A binder for the MmyB-like transcription regulator ligand binding domain-containing protein of Actinomycetes faces a mixed chemical problem. The largely helical site sets greasy side chains among small polar ones and charges of both signs, and covering it means weighing the burial of nonpolar surface against taking water away from polar groups. All structures and binding outcomes here are computed, not measured.

Target sequence: MRPSVLRIVEGLHDQPAYVRNNRMDIPAANPLARALLSEVFEQEPANTCRFVLLDPRATRLYPDWERVARDAVGVLRVEVAKNPYDRELSNLIGELSTRSDAFRTMWGAHDVHVFTEGTKRFHHPAVGEMELVHESLDLPGEQGLSITVYGADPGTPAADALKLLASWAASQNRDAAASQADTEH

Starting binder, 91 residues: MTYEEIFEDFEDGNYDSEEEFLEDFLEVFKEEGGSSLADFYVEFVDAMEDYFKELEEDEELEDYAEEKRNSIEDFLQSGDFSDLFEEIMNR

This is the structural model for those sequences.
Amino acid sequence: MRPSVLRIVEGLHDQPAYVRNNRMDIPAANPLARALLSEVFEQEPANTCRFVLLDPRATRLYPDWERVARDAVGVLRVEVAKNPYDRELSNLIGELSTRSDAFRTMWGAHDVHVFTEGTKRFHHPAVGEMELVHESLDLPGEQGLSITVYGADPGTPAADALKLLASWAASQNRDAAASQADTEH
Amino acid sequence: MTYEEIFEDFEDGNYDSEEEFLEDFLEVFKEEGGSSLADFYVEFVDAMEDYFKELEEDEELEDYAEEKRNSIEDFLQSGDFSDLFEEIMNR
């Protein structure tokens, strides 16, 4: 991944932003994105599709879970059609199909994936409810990579929720630093 | 050969390994025009779940069926299966 892409993501201080590959892995994310998707980042590598379809917390994080899951399956179906011999992508499909009845049902439905509306609802474990606008920016020079950015209009409840998320993330960092200092003494 | 015949051979103990068993499924998948590893995973797992669900309703077979299903699933996720898939589809 080019360093300039990382600088773009890290430069978006007030918007959760992350890089996504064609398998829905998150190889890079700014601090606010890591806070928004804190439960997703508990597993390495962080993968949004694996979280949505396999982690029971997904139905809490996403009030519109069924739509989120169908969209994720649709993206994977498009990517498989583009890259039918990508072993890592196919291995992900194998894992999801063995571990998720919902995945197999949605995969077999063959829904035409239409790009979703620009909003997504979250029920964040620390901040509570937020509805964020999102954009996806393809990276032509970085094959299979895109940047996803979430945001909110100034003066809205969603903008206030992002400020709370940032404050919560900062408090987690201070608590982690305090614990590290204590154990070193 | 049909999926039902392959499961019957498996139940009768006619396969020495998960690889042999899955090879027959792959040949049927290919003969029916299949080409995508992802579509194979979904089709095979649906067939396997239907088969083992019926088998697990017999209390004498429940533990054996679960153990065998797990063994097949482990092989499906292995690099050896991905290699088998490529070999058969390029034959």
């Amino acid at each position: 991944m080019r360093p300039s892409v990382l600088r773009i993501v890290e430069g978006l201080h007030d918007q959760p932003a992350y890089v996504r590959n064609n398998r829905m892995d998150i190889p890079a994310a700014n601090p606010l994105a890591r806070a928004l998707l804190s439960e997703v980042f508990e597993q390495e590598p962080a993968n949004t599709c694996r979280f949505v379809l396999l982690d029971p917390r997904a139905t809490r994080l996403y009030p519109d879970w069924e739509r989120v899951a169908r969209d994720a399956v649709g993206v994977l179906r498009v990517e498989v059609a583009k890259n039918p011999y990508d072993r890592e992508l196919s291995n992900l499909i194998g894992e999801l199909s063995t571990r998720s009845d919902a995945f197999r049902t949605m995969w077999g439905a063959h829904d035409v994936h239409v790009f979703t509306e620009g909003t997504k609802r979250f029920h964040h474990p620390a901040v509570g409810e937020m509805e964020l606008v999102h954009e996806s920016l393809d990276l032509p020079g970085e094959q299979g990579l895109s940047i996803t950015v979430y945001g909110a209009d100034p003066g809205t409840p969603a903008a206030d929720a992002l400020k709370l998320l940032a404050s919560w993330a900062a408090s987690q960092n201070r608590d982690a630093a305090a614990s590290q200092a204590d154990t070193e003494h | 050969m049909t999926y039902e015949e392959i499961f019957e051979d498996f139940e009768d103990g006619n396969y020495d390994s998960e690889e042999e068993f899955l090879e027959d499924f792959l040949e049927v998948f290919k003969e029916e025009g299949g080409s995508s590893l992802a579509d194979f995973y979904v089709e095979f797992v649906d067939a396997m779940e239907d088969y083992f669900k019926e088998l697990e309703e017999d209390e004498e077979l429940e533990d054996y069926a679960e153990e065998k299903r797990n063994s097949i699933e482990d092989f499906l996720q292995s690099g050896d299966f991905s290699d088998l898939f490529e070999e058969i589809m390029n034959r």

Each candidate is made from, and compared with, the template, meaning the best design so far. Mutations are always in the binder.

Q: Binder L37, V45 and D46 lie in helix 3. L37 rests on target S90, V45 meets target T98 and R104, and D46 forms a salt bridge with R104. How does L37→R + V45→A + D46→N affect the predicted favourability of binding?

A: It goes up, and this candidate becomes the template. R37 still touches target S90, despite the like charge of nearby R87. A45 lies against target S97 and R104, and N46 touches R104 without the salt bridge. That bridge appears dispensable, but no single mutation can be credited.

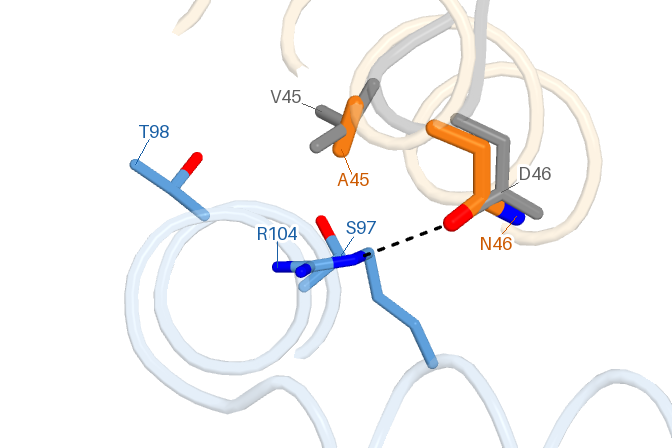
V45→A and D46→N near target S97, T98 and R104, with old side chains gray, new ones orange and target residues blue. Here and below, any dashes link polar atoms that lie close in one sampled model; the text counts only contacts that most of the models share.

Q: Binder R37 touches target S90, close to R87. Does the R37→H variant gain or lose predicted affinity?

A: It loses affinity in the model, and the template stays. No reliable bound arrangement emerges. The shorter, stiffer histidine may be a poor substitute for arginine's reach.

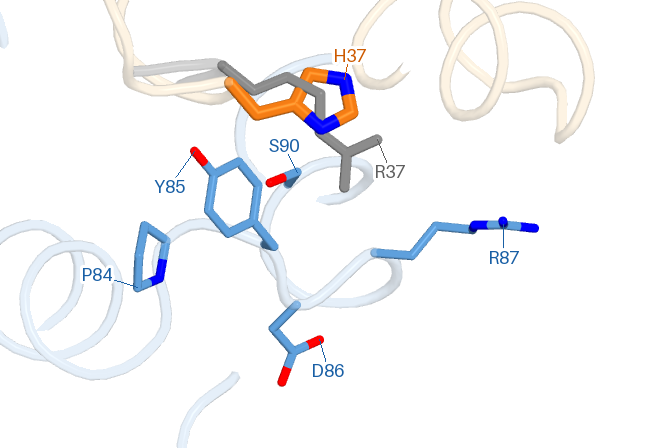
R37→H near target P84, Y85, R87 and S90.

Q: Binder A45 sits against target S97 and R104. Evaluate A45→S: is the predicted binder better, worse or equivalent?

A: About equivalent, so alanine stays. S45 retains the contact with target S97, suggesting that a small side chain fits with or without a hydroxyl.

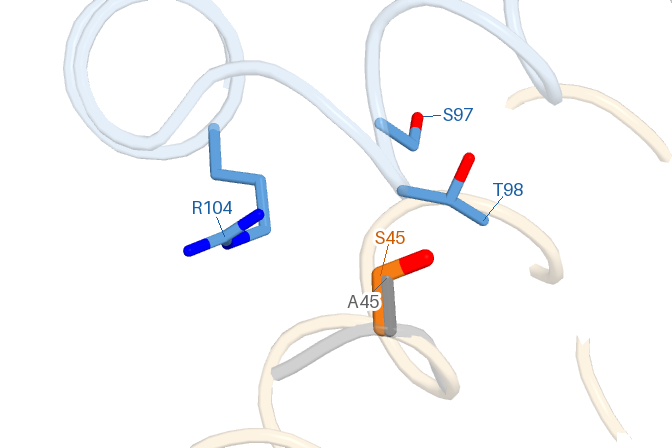
A45→S beside target S97, T98 and R104.

Q: Binder V42, in helix 3, contacts target S97 and W107. Is V42→F expected to keep, gain or lose binding?

A: It is likely to lose binding and is dropped. The complex cannot be modelled with confidence, perhaps because a phenyl ring overfills the space beside target W107.

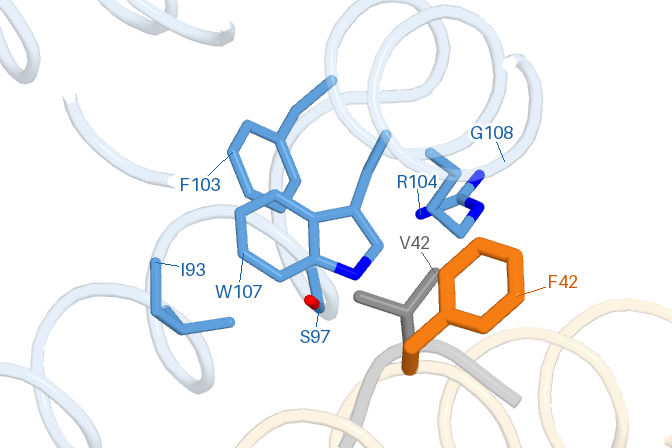
V42→F among target I93, S97, F103, R104 and W107.

Q: In helix 3, binder A38 nestles against target V80, I93 and W107, while E49 only grazes target R104. Binder E86, in helix 5, has no consistent partner. Is predicted binding diminished by A38→P + E49→S + E86→F?

A: Yes, diminished, and none is kept. The binder finds no convincing placement. Proline could disturb the backbone at a closely packed spot, but any of the three mutations may be responsible.

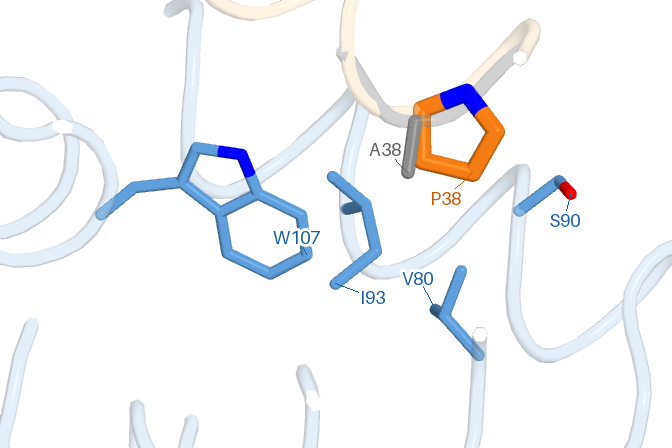
A38→P near target V80, S90, I93 and W107.

Q: Binder E73, in helix 4, leans on target T98. What does E73→I do to the computed favourability of binding?

A: It goes up greatly, giving a new template. I73 also leans on target T98, and plausibly covers its methyl group without the cost of desolvating a carboxylate. Elsewhere, binder S36 reaches target P84, binder A45 reaches target T98, and binder R37 hydrogen-bonds to target N91.

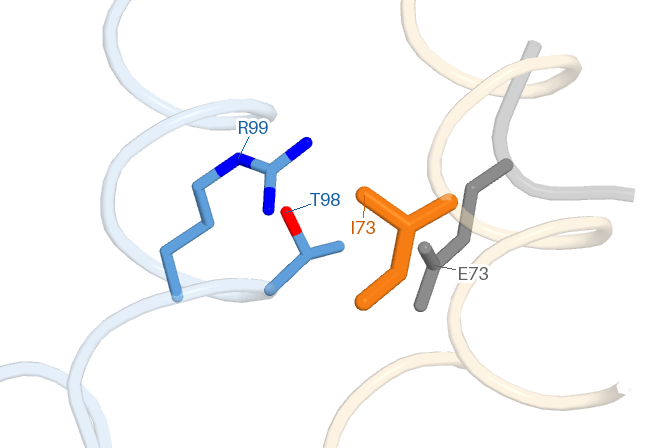
E73→I beside target T98 and R99.

Q: Binder A45 now touches target S97 and T98. Tell me whether A45→L gains or loses predicted affinity.

A: It is predicted to lose affinity, so alanine remains. L45 touches only target S97. Binder D39 and V42 pick up target W107 and R104 respectively, while binder Y41 leaves target S90 and binder E49 leaves target R104. The larger side chain seems to shift how the helix sits.

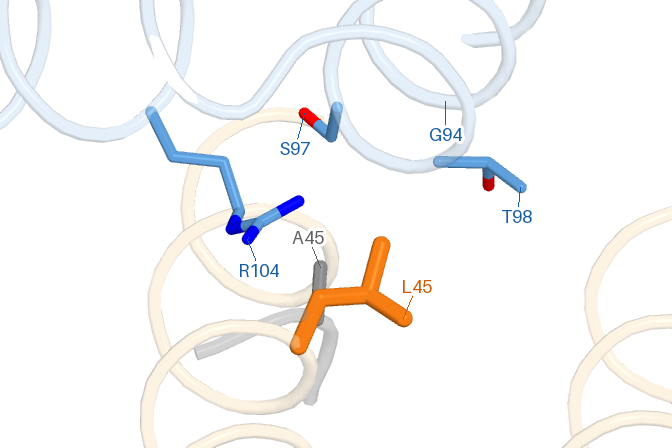
A45→L near target G94, S97, T98 and R104.

Q: Binder R37 touches target S90 and hydrogen-bonds to target N91 and the backbone of R87. Evaluate the reversion R37→L: better, worse or equivalent in the model?

A: A worse predicted binder; arginine stays. L37 keeps only target S90. Binder Y41 bonds to target N91 and binder S82 meets target R87, but binder S36 loses target P84. Arginine's hydrogen bonds apparently outweigh the repulsion from a neighbouring positive charge.

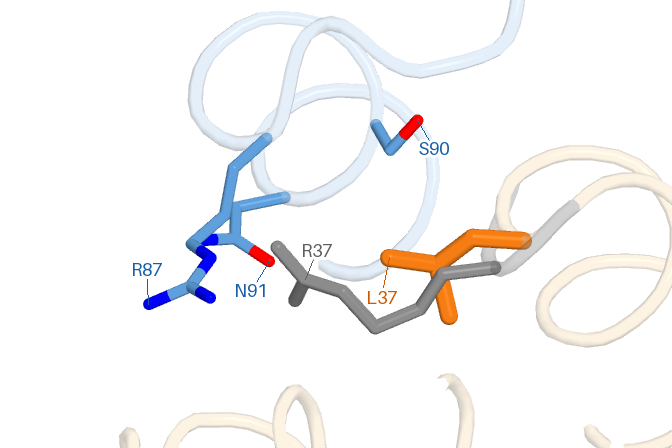
R37→L beside target R87, S90 and N91.

Q: Binder Q77, in helix 4, hydrogen-bonds to target T98. Should Q77→Y be expected to keep, gain or lose binding?

A: It is likely to lose a great deal, and is discarded. Yet Y77 lies on target G94 and hydrogen-bonds to target T98 and the backbone of G94 and E95. Binder A38 and D39 gain contacts too, while binder S36 loses target P84 and binder R37 its bond to target N91. The ring may displace the binder, although the contacts do not explain so large a drop.

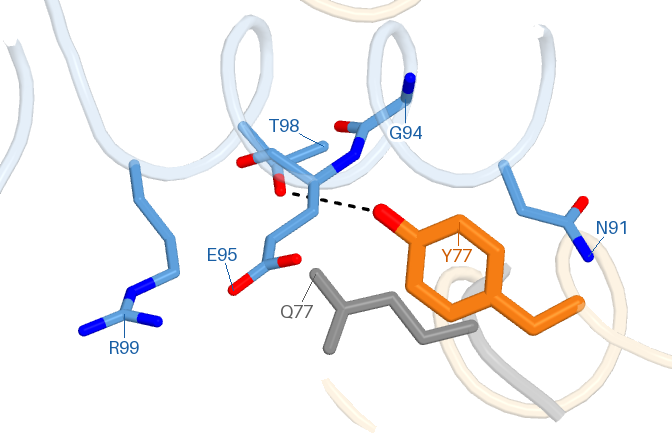
Q77→Y near target N91, G94, E95 and T98.

Q: The template's Q77 still has its hydrogen bond to target T98. Is predicted binding diminished in the Q77→L variant?

A: No; it is enhanced, and L77 joins the template. Leucine gives up the hydrogen bond and settles on target G94 and E95. Glycine leaves a shallow hollow on a helix, which a medium aliphatic side chain probably fills better than an amide or a large ring.

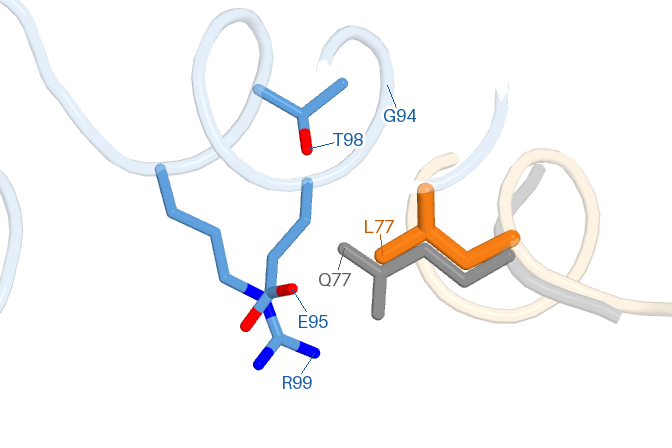
Q77→L near target G94, E95, T98 and R99.

Q: Binder A38 contacts target V80, S90 and I93, binder V42 contacts target W107, and binder I73 contacts target T98. How does predicted binding respond to A38→V + V42→I + I73→V?

A: It is essentially unaffected, and the template stands. V38 and V73 keep the same partners, I42 adds target I93 and F103, and binder S36 meets target Y85. Modest aliphatic exchanges seem tolerated, though gains and losses could be cancelling.

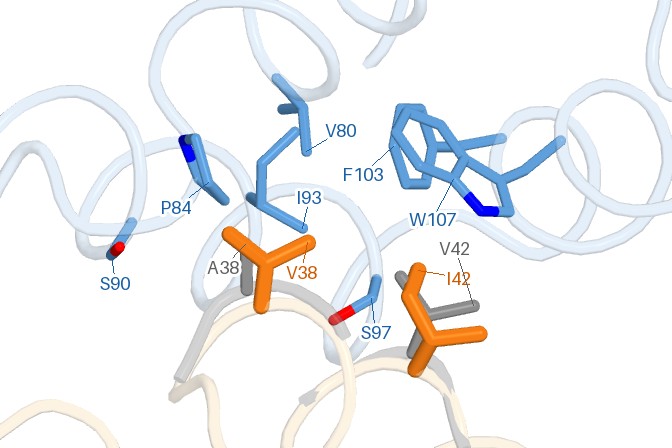
A38→V and V42→I among target V80, S90, I93, F103 and W107.

Q: Binder E49 touches target R104 near the like-charged D101. Does E49→Q gain or lose predicted affinity?

A: Neither; computed affinity is about the same, so glutamate stays. Q49 keeps target R104 and hydrogen-bonds to the backbone of target T98. Removing the charge may forfeit as much attraction to R104 as it relieves repulsion from D101.

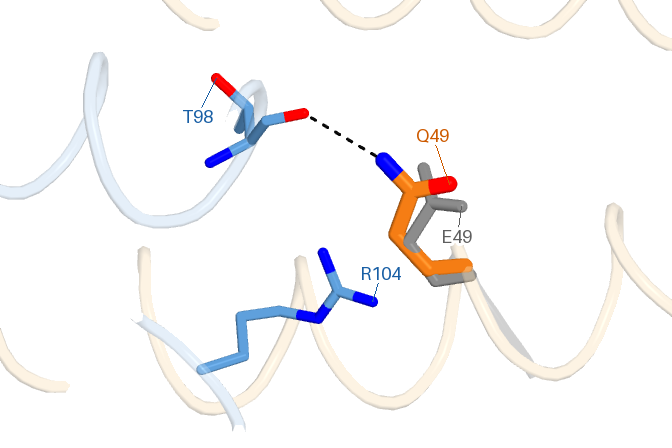
E49→Q beside target T98 and R104.

Q: Binder A45 rests on target S97 and T98. Evaluate A45→G: is it modelled as better, worse or equivalent?

A: A worse predicted binder, and it is set aside. G45 scarcely reaches target S97 and R104. Binder M48 meets target T98, but binder K53 loses its salt bridge to target D101. Glycine probably leaves a gap and loosens the helix.

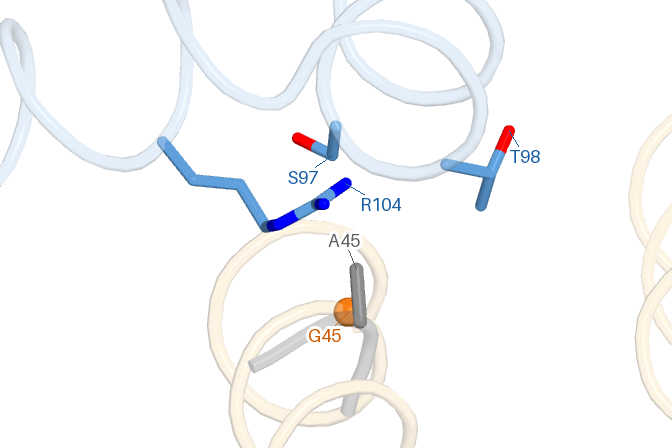
A45→G near target S97, T98 and R104.

Q: Binder V42 lies against target W107. Is V42→N expected to keep, gain or lose binding?

A: It is likely to lose binding, so valine remains. N42 still touches target W107, but a polar amide presumably suits this greasy patch poorly. The bridge from binder K53 to target D101 also disappears.

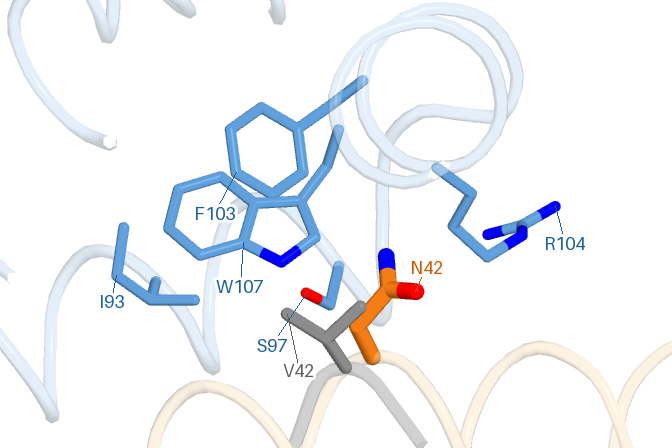
V42→N among target I93, S97, F103, R104 and W107.

Q: Binder K53, in helix 3, makes that salt bridge to target D101, near the like-charged R104. Is predicted binding diminished by K53→Y?

A: No, it is about level, and the template is unchanged. Y53 makes no lasting contact with the target. The bridge therefore seems worth little, and its loss probably does not explain the results with G45 and N42.

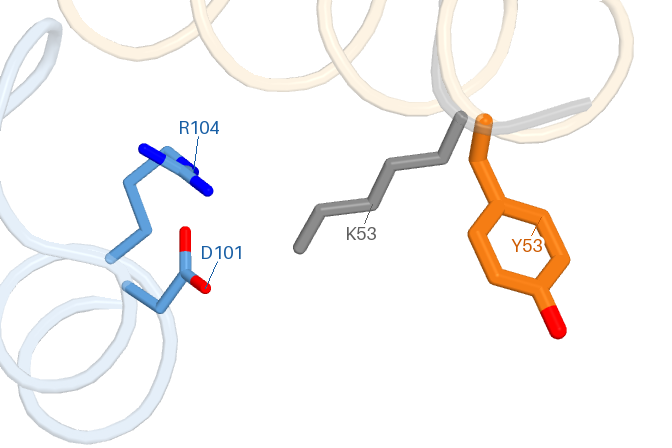
K53→Y near target D101 and R104.

Q: Binder A45 contacts target S97 and T98 in a template that now carries L77. In this setting, how does A45→L affect the predicted favourability of binding?

A: It goes down, and alanine is retained. L45 touches both target residues, and binder D39, V42 and L77 gain contacts, but binder Y41 again leaves target S90 and binder E49 leaves target R104. The recurring shift suggests that leucine is too bulky here.

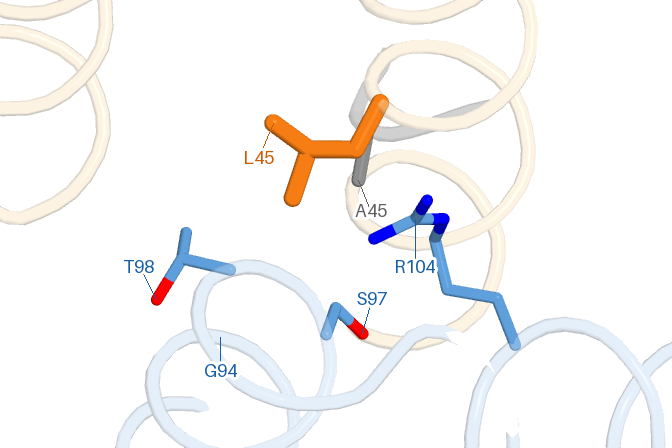
A45→L beside target G94, S97, T98 and R104.

The best design carries L37→R + V45→A + D46→N + E73→I + Q77→L. Its interface is modelled with confidence, and it is predicted to bind far better than the starting binder.

Final sequence: MTYEEIFEDFEDGNYDSEEEFLEDFLEVFKEEGGSSRADFYVEFANAMEDYFKELEEDEELEDYAEEKRNSIIDFLLSGDFSDLFEEIMNR

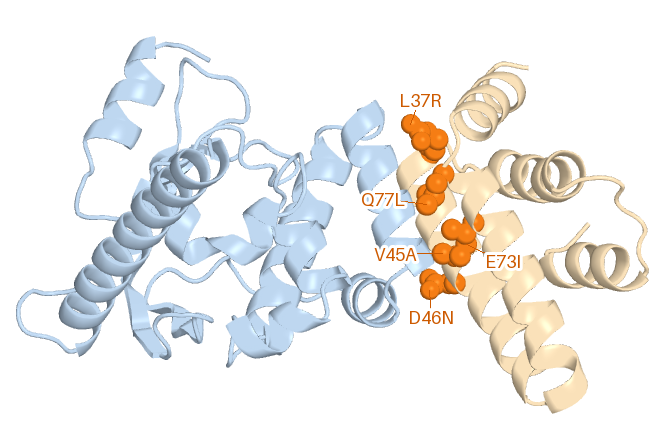
The final complex, with the target pale blue, the binder pale orange and side chains that differ from the start as orange spheres.

For this target, the predictions favour a close-fitting helix 3 supported by aliphatic side chains on helix 4: isoleucine at binder position 73 over target T98, and leucine at 77 over target G94 and E95. Binder position 37 does best with arginine, which reaches target N91 and the backbone of R87. Position 45 wants alanine or serine against target S97, and position 42 a compact hydrophobic residue against target W107. Binder A38 covers target V80, S90 and I93, and binder Y41 covers target S90 and G94. Charges at binder 49 and 53 appear to matter little.

The predictions disfavour histidine or leucine at binder 37, phenylalanine or asparagine at 42, glycine or leucine at 45, glutamate at 73 and especially tyrosine at 77. Proline at 38 is suspect but untested alone. Overall, they favour side chains of fitting size and polarity over a mere accumulation of contacts.